User: The target is a PIN domain-containing protein from unclassified Bacteroidota.

Target sequence: MKLLLDTQAFIWFSENDKSLSQKIKNEIEDTDNLIMVSIASLWEMTIKMGLGKLKLSCDIEKMIEKLYQNGFELLTILPDHLIKLSTLNLFHRNPFDRIIISQGLYENIRIISSDPIFDEYGVRRVWY

Starting binder: MSKKEEALLVSKILIETFEEMKENITESTIKRAIRHGKVALKLAEQAKEELSEEEYNEAITKGKEALKLKEETKTPKGREEWLKRN

This is the structural model for those sequences.
């Protein structure tokens, strides 16, 4: 099954943070699942780290290395993702979340996210 | 990073995971190899026209070997047989 991590889920997994339940960790580690992370998440992290609003134990280069070392796939942004984004209602203002949601809707991929606002967009959100 | 560079990076990680598996075959190293194998196969196909024939063939061969691990290493005897061949 294909699963798209939102930015926070990727961070929590990479930091081995207890905010992810063992059940979610098991889903991410299940080799029958293809795990994806959007380039939008890396972009968001880069901006927030540069502004001092996100503190991690390592820089963005190391986070990208962790993405590949975990066997995750980097999902790039396609024009069709932007077309989908253009149709979304504005339920909240985080542009990175809205791109990730658009990718999930367009690609028909479930999204691992703790944020219930994702449900307002009609994505198939996974959170236990 | 280009499609070629990404495919080569994941292929390298897969090969390194196989080497780690030869040193200490565990359920964890097997699972990582399988996952890297799936990603390596996908990226190699996406970058096929940018990869040399040798780079493409290596990624595909190693990726397919990794996908077989689930069945080949299902039992302790299967793990022993895998180690003997590798």
């Amino acid at each position: 099954m294909k699963l798209l991590l939102d930015t926070q889920a990727f961070i929590w997994f990479s930091e081995n943070d207890k905010s992810l339940s063992q059940k979610i960790k098991n889903e991410i580690e299940d080799t029958d699942n293809l795990i994806m992370v959007s380039i939008a998440s890396l972009w968001e992290m880069t901006i927030k780290m540069g502004l001092g609003k996100l503190k991690l134990s390592c820089d963005i280069e190391k986070m990208i290395e962790k993405l590949y070392q975990n066997g995750f796939e980097l999902l790039t942004i396609l024009p069709d993702h932007l077309i989908k984004l253009s149709t979304l209602n504005l339920f909240h203002r985080n542009p990175f979340d809205r791109i990730i949601i658009s990718q999930g809707l367009y690609e028909n991929i479930r999204i691992i996210s703790s944020d219930p606002i994702f449900d307002e967009y009609g994505v198939r959100r996974v959170w236990y | 990073m280009s499609k070629k560079e990404e495919a080569l990076l994941v292929s390298k990680i897969l090969i390194e995971t196989f080497e780690e598996m030869k040193e200490n075959i565990t359920e964890s190293t097997i699972k990582r190899a399988i996952r890297h194998g799936k990603v390596a196969l996908k990226l190699a196909e996406q970058a096929k026209e940018e990869l040399s024939e040798e780079e493409y063939n290596e990624a595909i061969t190693k990726g397919k070997e990794a996908l077989k691990l689930k069945e080949e290493t299902k039992t302790p005897k299967g793990r022993e047989e895998w180690l003997k061949r590798n």

All structures and outcomes here come from comparing computer predictions, not from measurements.

What does V10L+K38W do to the binder?

Reply: The modelled interaction gets much weaker. In the starting design, V10 on helix 1 rests against target Y68, and K38 on helix 2 hydrogen-bonds to the backbone of target T31. The variant has no reliable predicted pose. Tryptophan cannot mimic lysine's flexible, charged tip, and leucine may crowd Y68, so either edit could be responsible.

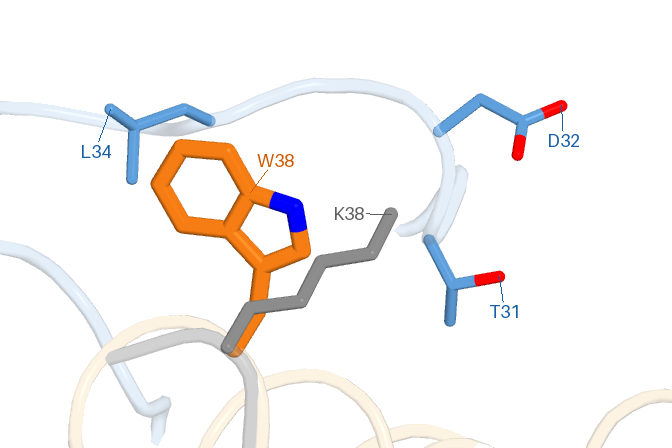
Binder edit K38W beside target T31, D32 and L34, with the old side chain gray, the new one orange and target residues blue. Each close-up shows one of several predicted models, with close polar atoms joined by dashes; the description keeps to bonds found in a majority of the models.

User: What about E6L+R35H?

Reply: This also leaves the modelled interaction far weaker, with no dependable placement. Binder E6 normally packs and hydrogen-bonds with target Y68, while R35 bonds to the backbone of target I28 and D30. Leucine's side chain cannot hydrogen-bond and histidine has less reach, so two polar anchors may be disturbed together.

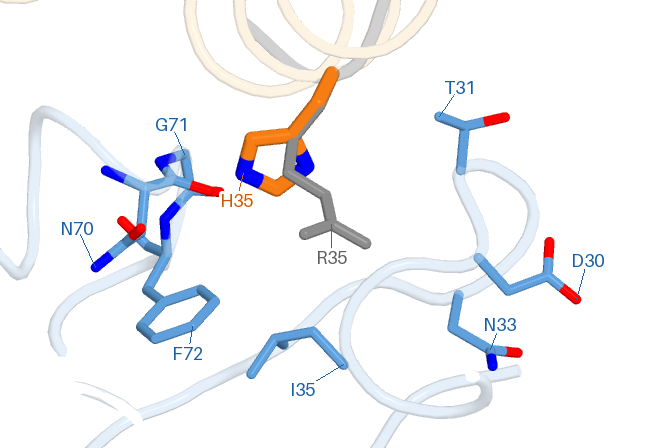
R35H, laid onto the earlier design's pose, near target D30, T31, N33 and N70.

User: And R35K alone?

Reply: The modelled interaction gets stronger, making this the current lead. Lysine keeps the backbone bonds to target I28 and D30, adds one to N33, and lies against T31 instead of E29 and G71. Its compact positive tip probably suits this cluster of backbone oxygens.

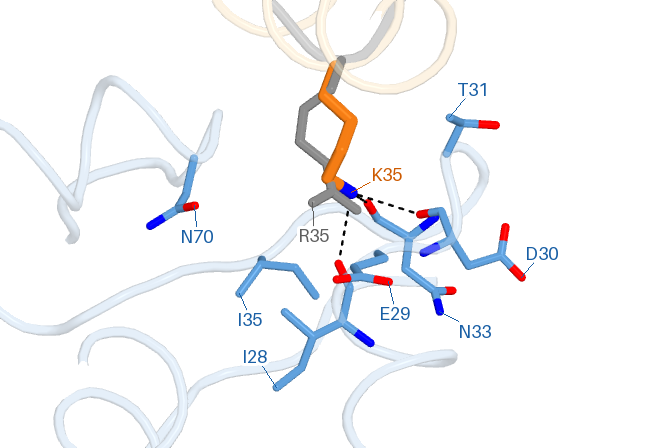
R35K with target I28, D30, T31 and N33.

User: How does K35E+K38E compare with that lead?

Reply: It gives a much weaker modelled interaction, and no trustworthy pose emerges. Both lysines donate hydrogen bonds to the target's backbone around T31. Glutamate cannot do that, and it is likely repelled by target E29, D30 and D32.

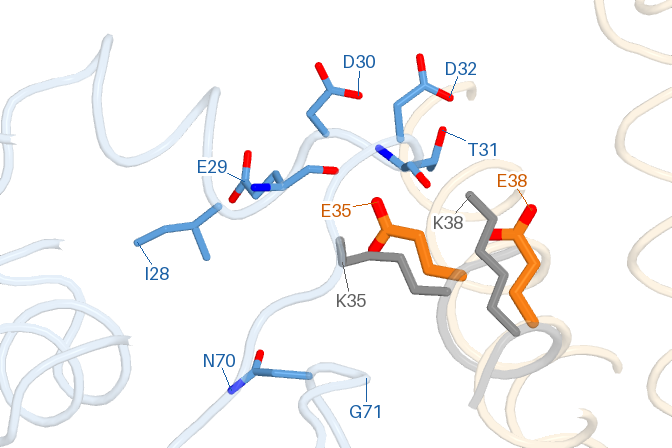
K35E+K38E, laid onto the earlier design's pose, near target E29, D30, T31 and D32.

User: The next step is I13F+H36V. What happens?

Reply: The modelled interaction becomes much stronger, and both edits join the current lead. On helix 1, F13 keeps isoleucine's contacts with target Y68 and Q69 and extends to E65. On helix 2, V36 gives up histidine's backbone bond and packing with Q69 and sits against G71.

New contacts also form from binder R32, K35 and V39 to target Q69, E29 and G71, respectively. A broad ring beside a smaller neighbour may let the helices settle more closely, though neither edit can be credited alone.

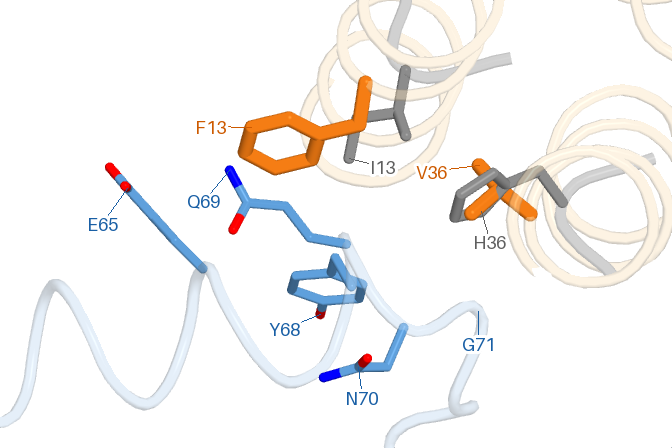
I13F+H36V with target E65, Y68, Q69 and G71.

User: What comes of M1L+V39I?

Reply: The modelled interaction weakens, so both are dropped. The binder's first residue only grazes target Y68 either way, and I39 meets target G71 just as valine does. The contacts do not explain the loss.

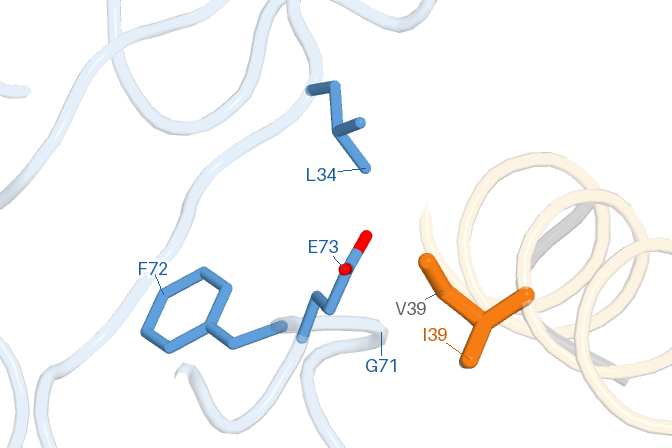
V39I near target L34, G71, F72 and E73.

User: And I34M+K42Y?

Reply: A much weaker modelled interaction results, without a reliable pose. In the current lead, binder I34 packs against target T31, and K42 forms a salt bridge with E73 on a target strand. Tyrosine removes the charge needed for that pairing, a plausible cause, although the more flexible methionine may contribute.

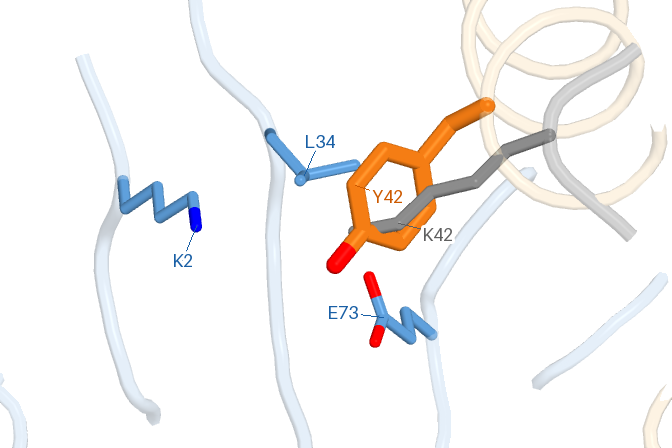
K42Y near target K2, L34 and E73.

User: What does V10W do by itself?

Reply: It makes the modelled interaction much weaker. Tryptophan still touches target Y68 and reaches G71, but binder E6 and L9 both lose hold of Y68, including the E6 hydrogen bond. A salt bridge from binder K38 to target D32 and packing of V39 on target E73 do not compensate. The large ring seems to displace its neighbours from the tyrosine.

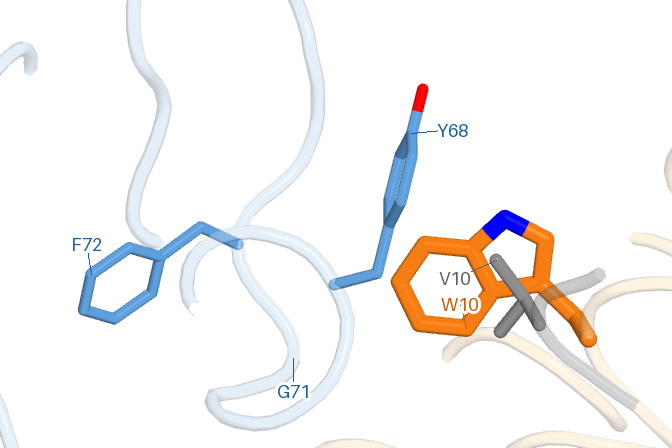
V10W with target Y68, G71 and F72.

User: How about F13T+K35H?

Reply: The modelled interaction is essentially unchanged, and the current lead stays. T13 touches only target Q69, losing E65 and Y68. H35 bonds to the backbone of target E29 and D30, where lysine reaches I28, D30 and N33, and it adds packing on G71. The edits might offset each other, but evidently neither F13 nor K35 is indispensable.

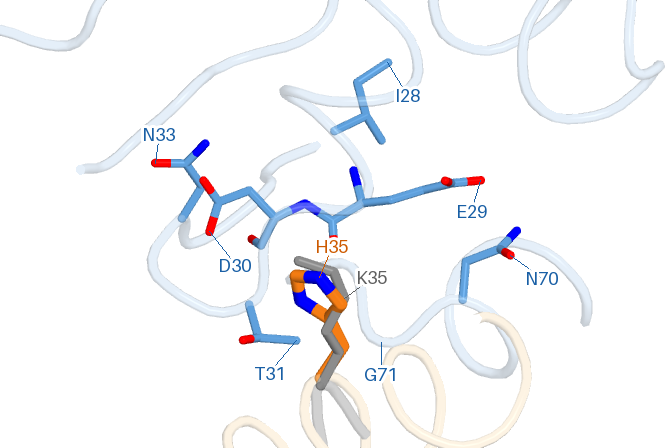
K35H with target E29, D30, T31 and G71.

User: What is the effect of L9E?

Reply: The modelled interaction gets weaker. Binder L9 lies against target Y68, whereas glutamate finds no lasting partner, and binder R32 also loses touch with target Q69. The tyrosine ring probably favors a nonpolar neighbour here over a charge that prefers water.

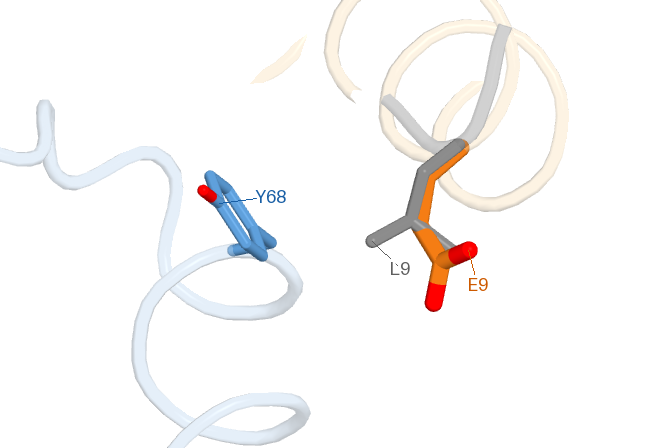
L9E beside target Y68.

User: And K35R+V39L?

Reply: This step strengthens the modelled interaction and becomes the current lead. R35 bonds to the backbone of target E29 and N70, replacing lysine's bonds while still packing on E29 and T31. L39 spans target G71 and E73, where valine meets only G71. Binder R32 and V36 lose their packing on target Q69 and G71.

Since lysine does better in the starting design, either leucine's reach supplies the gain or the altered surroundings now suit arginine.

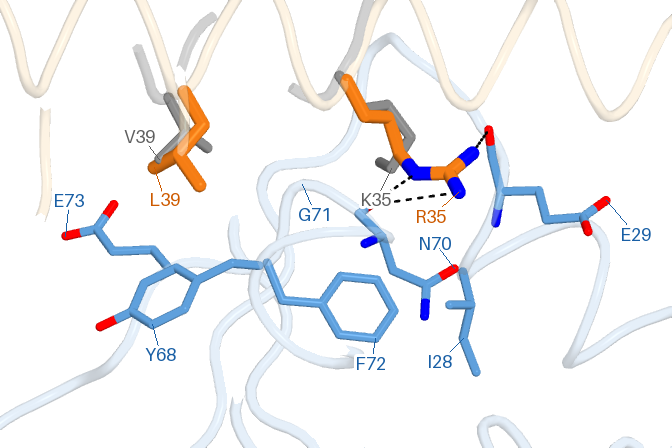
K35R+V39L with target E29, N70, G71 and E73.

User: Where does K31Q+I34F leave things?

Reply: With a weaker modelled interaction. Binder Q31 still touches target E29 and T31, and F34 still touches T31. However, binder R35 loses its packing on both, and K38 loses its backbone bond to T31, despite a new hydrogen bond from binder S28 to target E29. The ring may crowd this loop, or the missing positive charge may matter near E29.

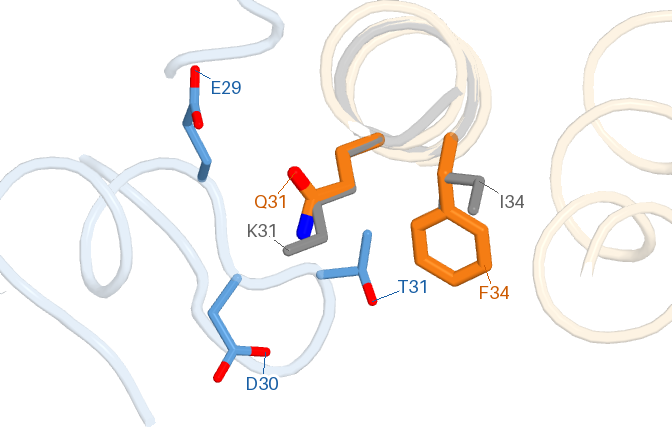
K31Q+I34F with target E29, D30 and T31.

User: What happens with E6D+R35H?

Reply: The modelled interaction loses strength. Binder D6 still touches target Y68 but no longer hydrogen-bonds to it, probably because aspartate is one carbon shorter. H35 trades the backbone bond to target N70 for one to D30, and binder R32 regains packing on target Q69. Histidine is tolerated alongside F13T, which casts suspicion on E6D, but here it replaces arginine and may share the cost.

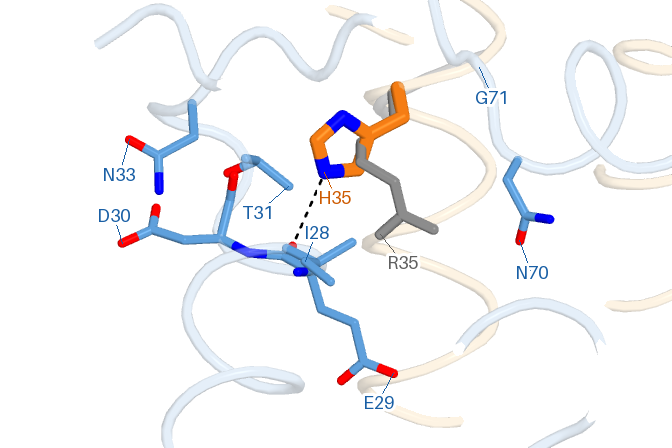
R35H with target E29, D30, T31 and N70.

User: And S28E+E54K?

Reply: The modelled interaction stays about level, so the current lead is kept. Binder S28 only brushes target E29, and glutamate puts a like charge nearby, perhaps with room to turn toward water. Position 54, on helix 3, has no stable target contact with either residue.

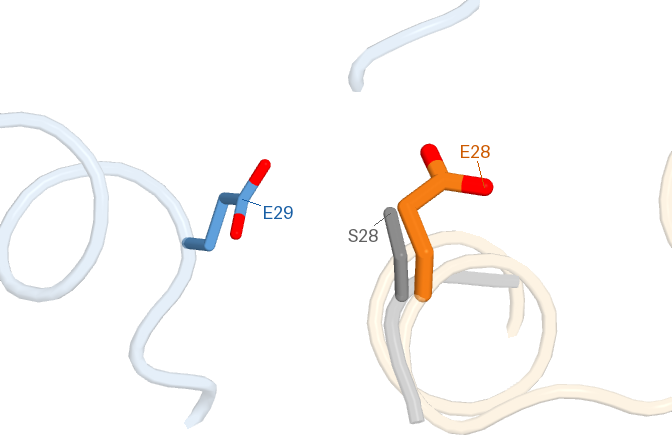
S28E beside target E29.

User: What does V10T+R35H give?

Reply: A far weaker modelled interaction. Binder T10 still packs on target Y68, H35 again swaps the bond to target N70 for D30, and binder R32 touches target Q69. The contacts alone do not account for so large a drop. Threonine resembles valine in shape, but partly burying its hydroxyl against Y68 may be costly, although this pair does not isolate that effect.

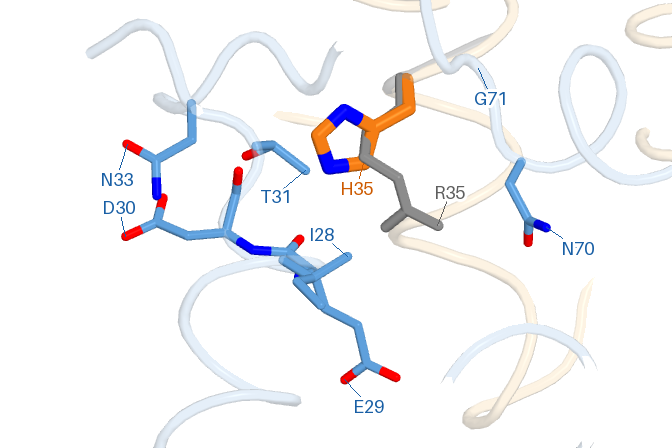
R35H near target I28, E29, D30, T31 and N70.

User: How does V36L+L39I fare?

Reply: The modelled interaction comes out weaker. Binder L36 packs on target G71, which valine only skims, and R32 meets target Q69. But I39 loses leucine's close fit against target G71 and E73, and binder R35 stops packing on target E29 and T31. Isoleucine branches nearer the backbone and may fit this patch less well, or the larger L36 may shift the helix.

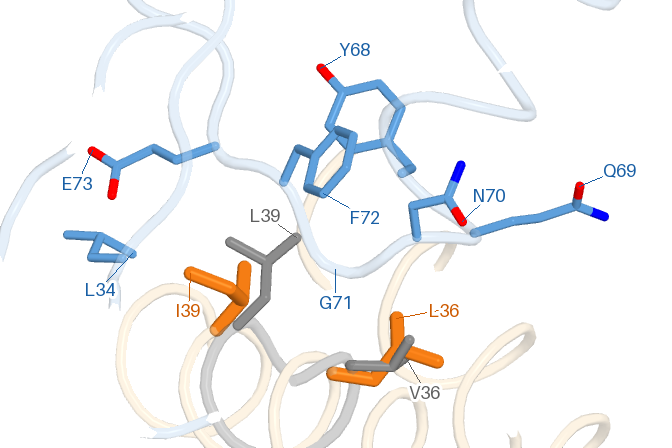
V36L+L39I with target L34, G71 and E73.

User: And I34H?

Reply: It weakens the modelled interaction. Histidine still lies against target T31, and binder V36 gains packing on target G71, but the salt bridge from binder K70 on helix 3 to target D32 disappears. A flat, polar ring may seat the binder differently on this loop than isoleucine does.

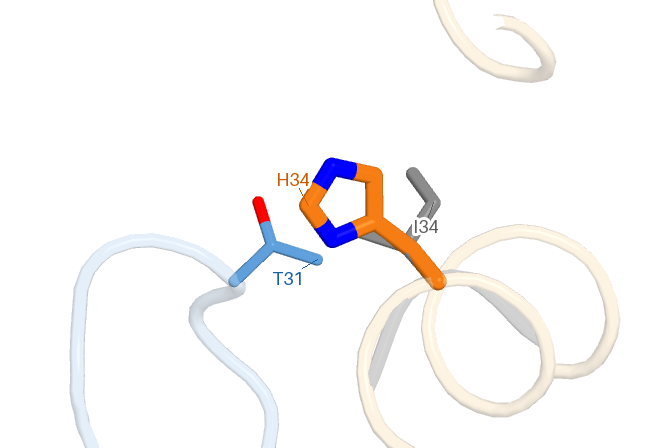
I34H beside target T31.

User: Which design is best overall, and what does this target want?

Reply: The best is the lead formed by K35R+V39L. It differs from the start by I13F+H36V+V39L, with position 35 back to arginine. Its modelled interaction is much stronger than the starting design's, and its interface is confidently predicted.

Final binder: MSKKEEALLVSKFLIETFEEMKENITESTIKRAIRVGKLALKLAEQAKEELSEEEYNEAITKGKEALKLKEETKTPKGREEWLKRN

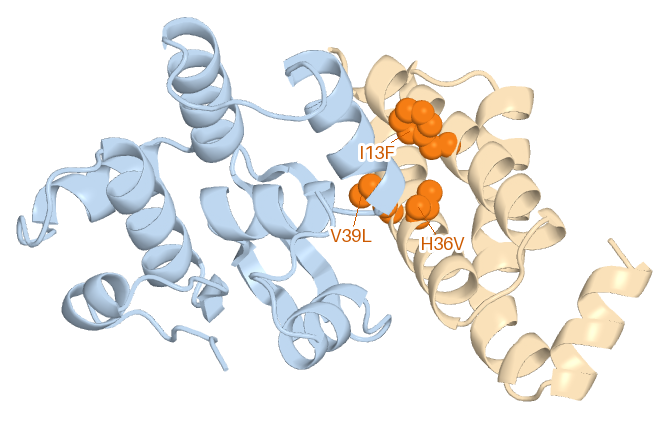
The final complex, with the target pale blue, the binder pale orange and side chains that differ from the start as orange spheres.

Around target Y68, the predictions favor nonpolar packing from binder L9 and a compact V10, with E6 long enough to hydrogen-bond. F13 covers target E65, Y68 and Q69 and comes with a small V36, though threonine at 13 is tolerated alongside H35. Binder L39 fits across target G71 and E73, and R32 bonds to the backbone of target Q69 in the final model.

Along the target's acidic stretch from E29 to D32, they favor an aliphatic binder I34 against T31, with K31 alongside. Long, positive donors suit the exposed backbone: arginine or lysine at binder position 35, and lysine at 38. Binder K42 and K70 supply salt bridges to target E73 and D32.

The predictions argue against bulk at binder position 10, an acid at 9 and a ring at 34. From paired edits, and so less certainly, they also disfavor acids at 35 and 38, a polar residue at 10, isoleucine at 39, and losing the E6 hydrogen bond or the K42 charge.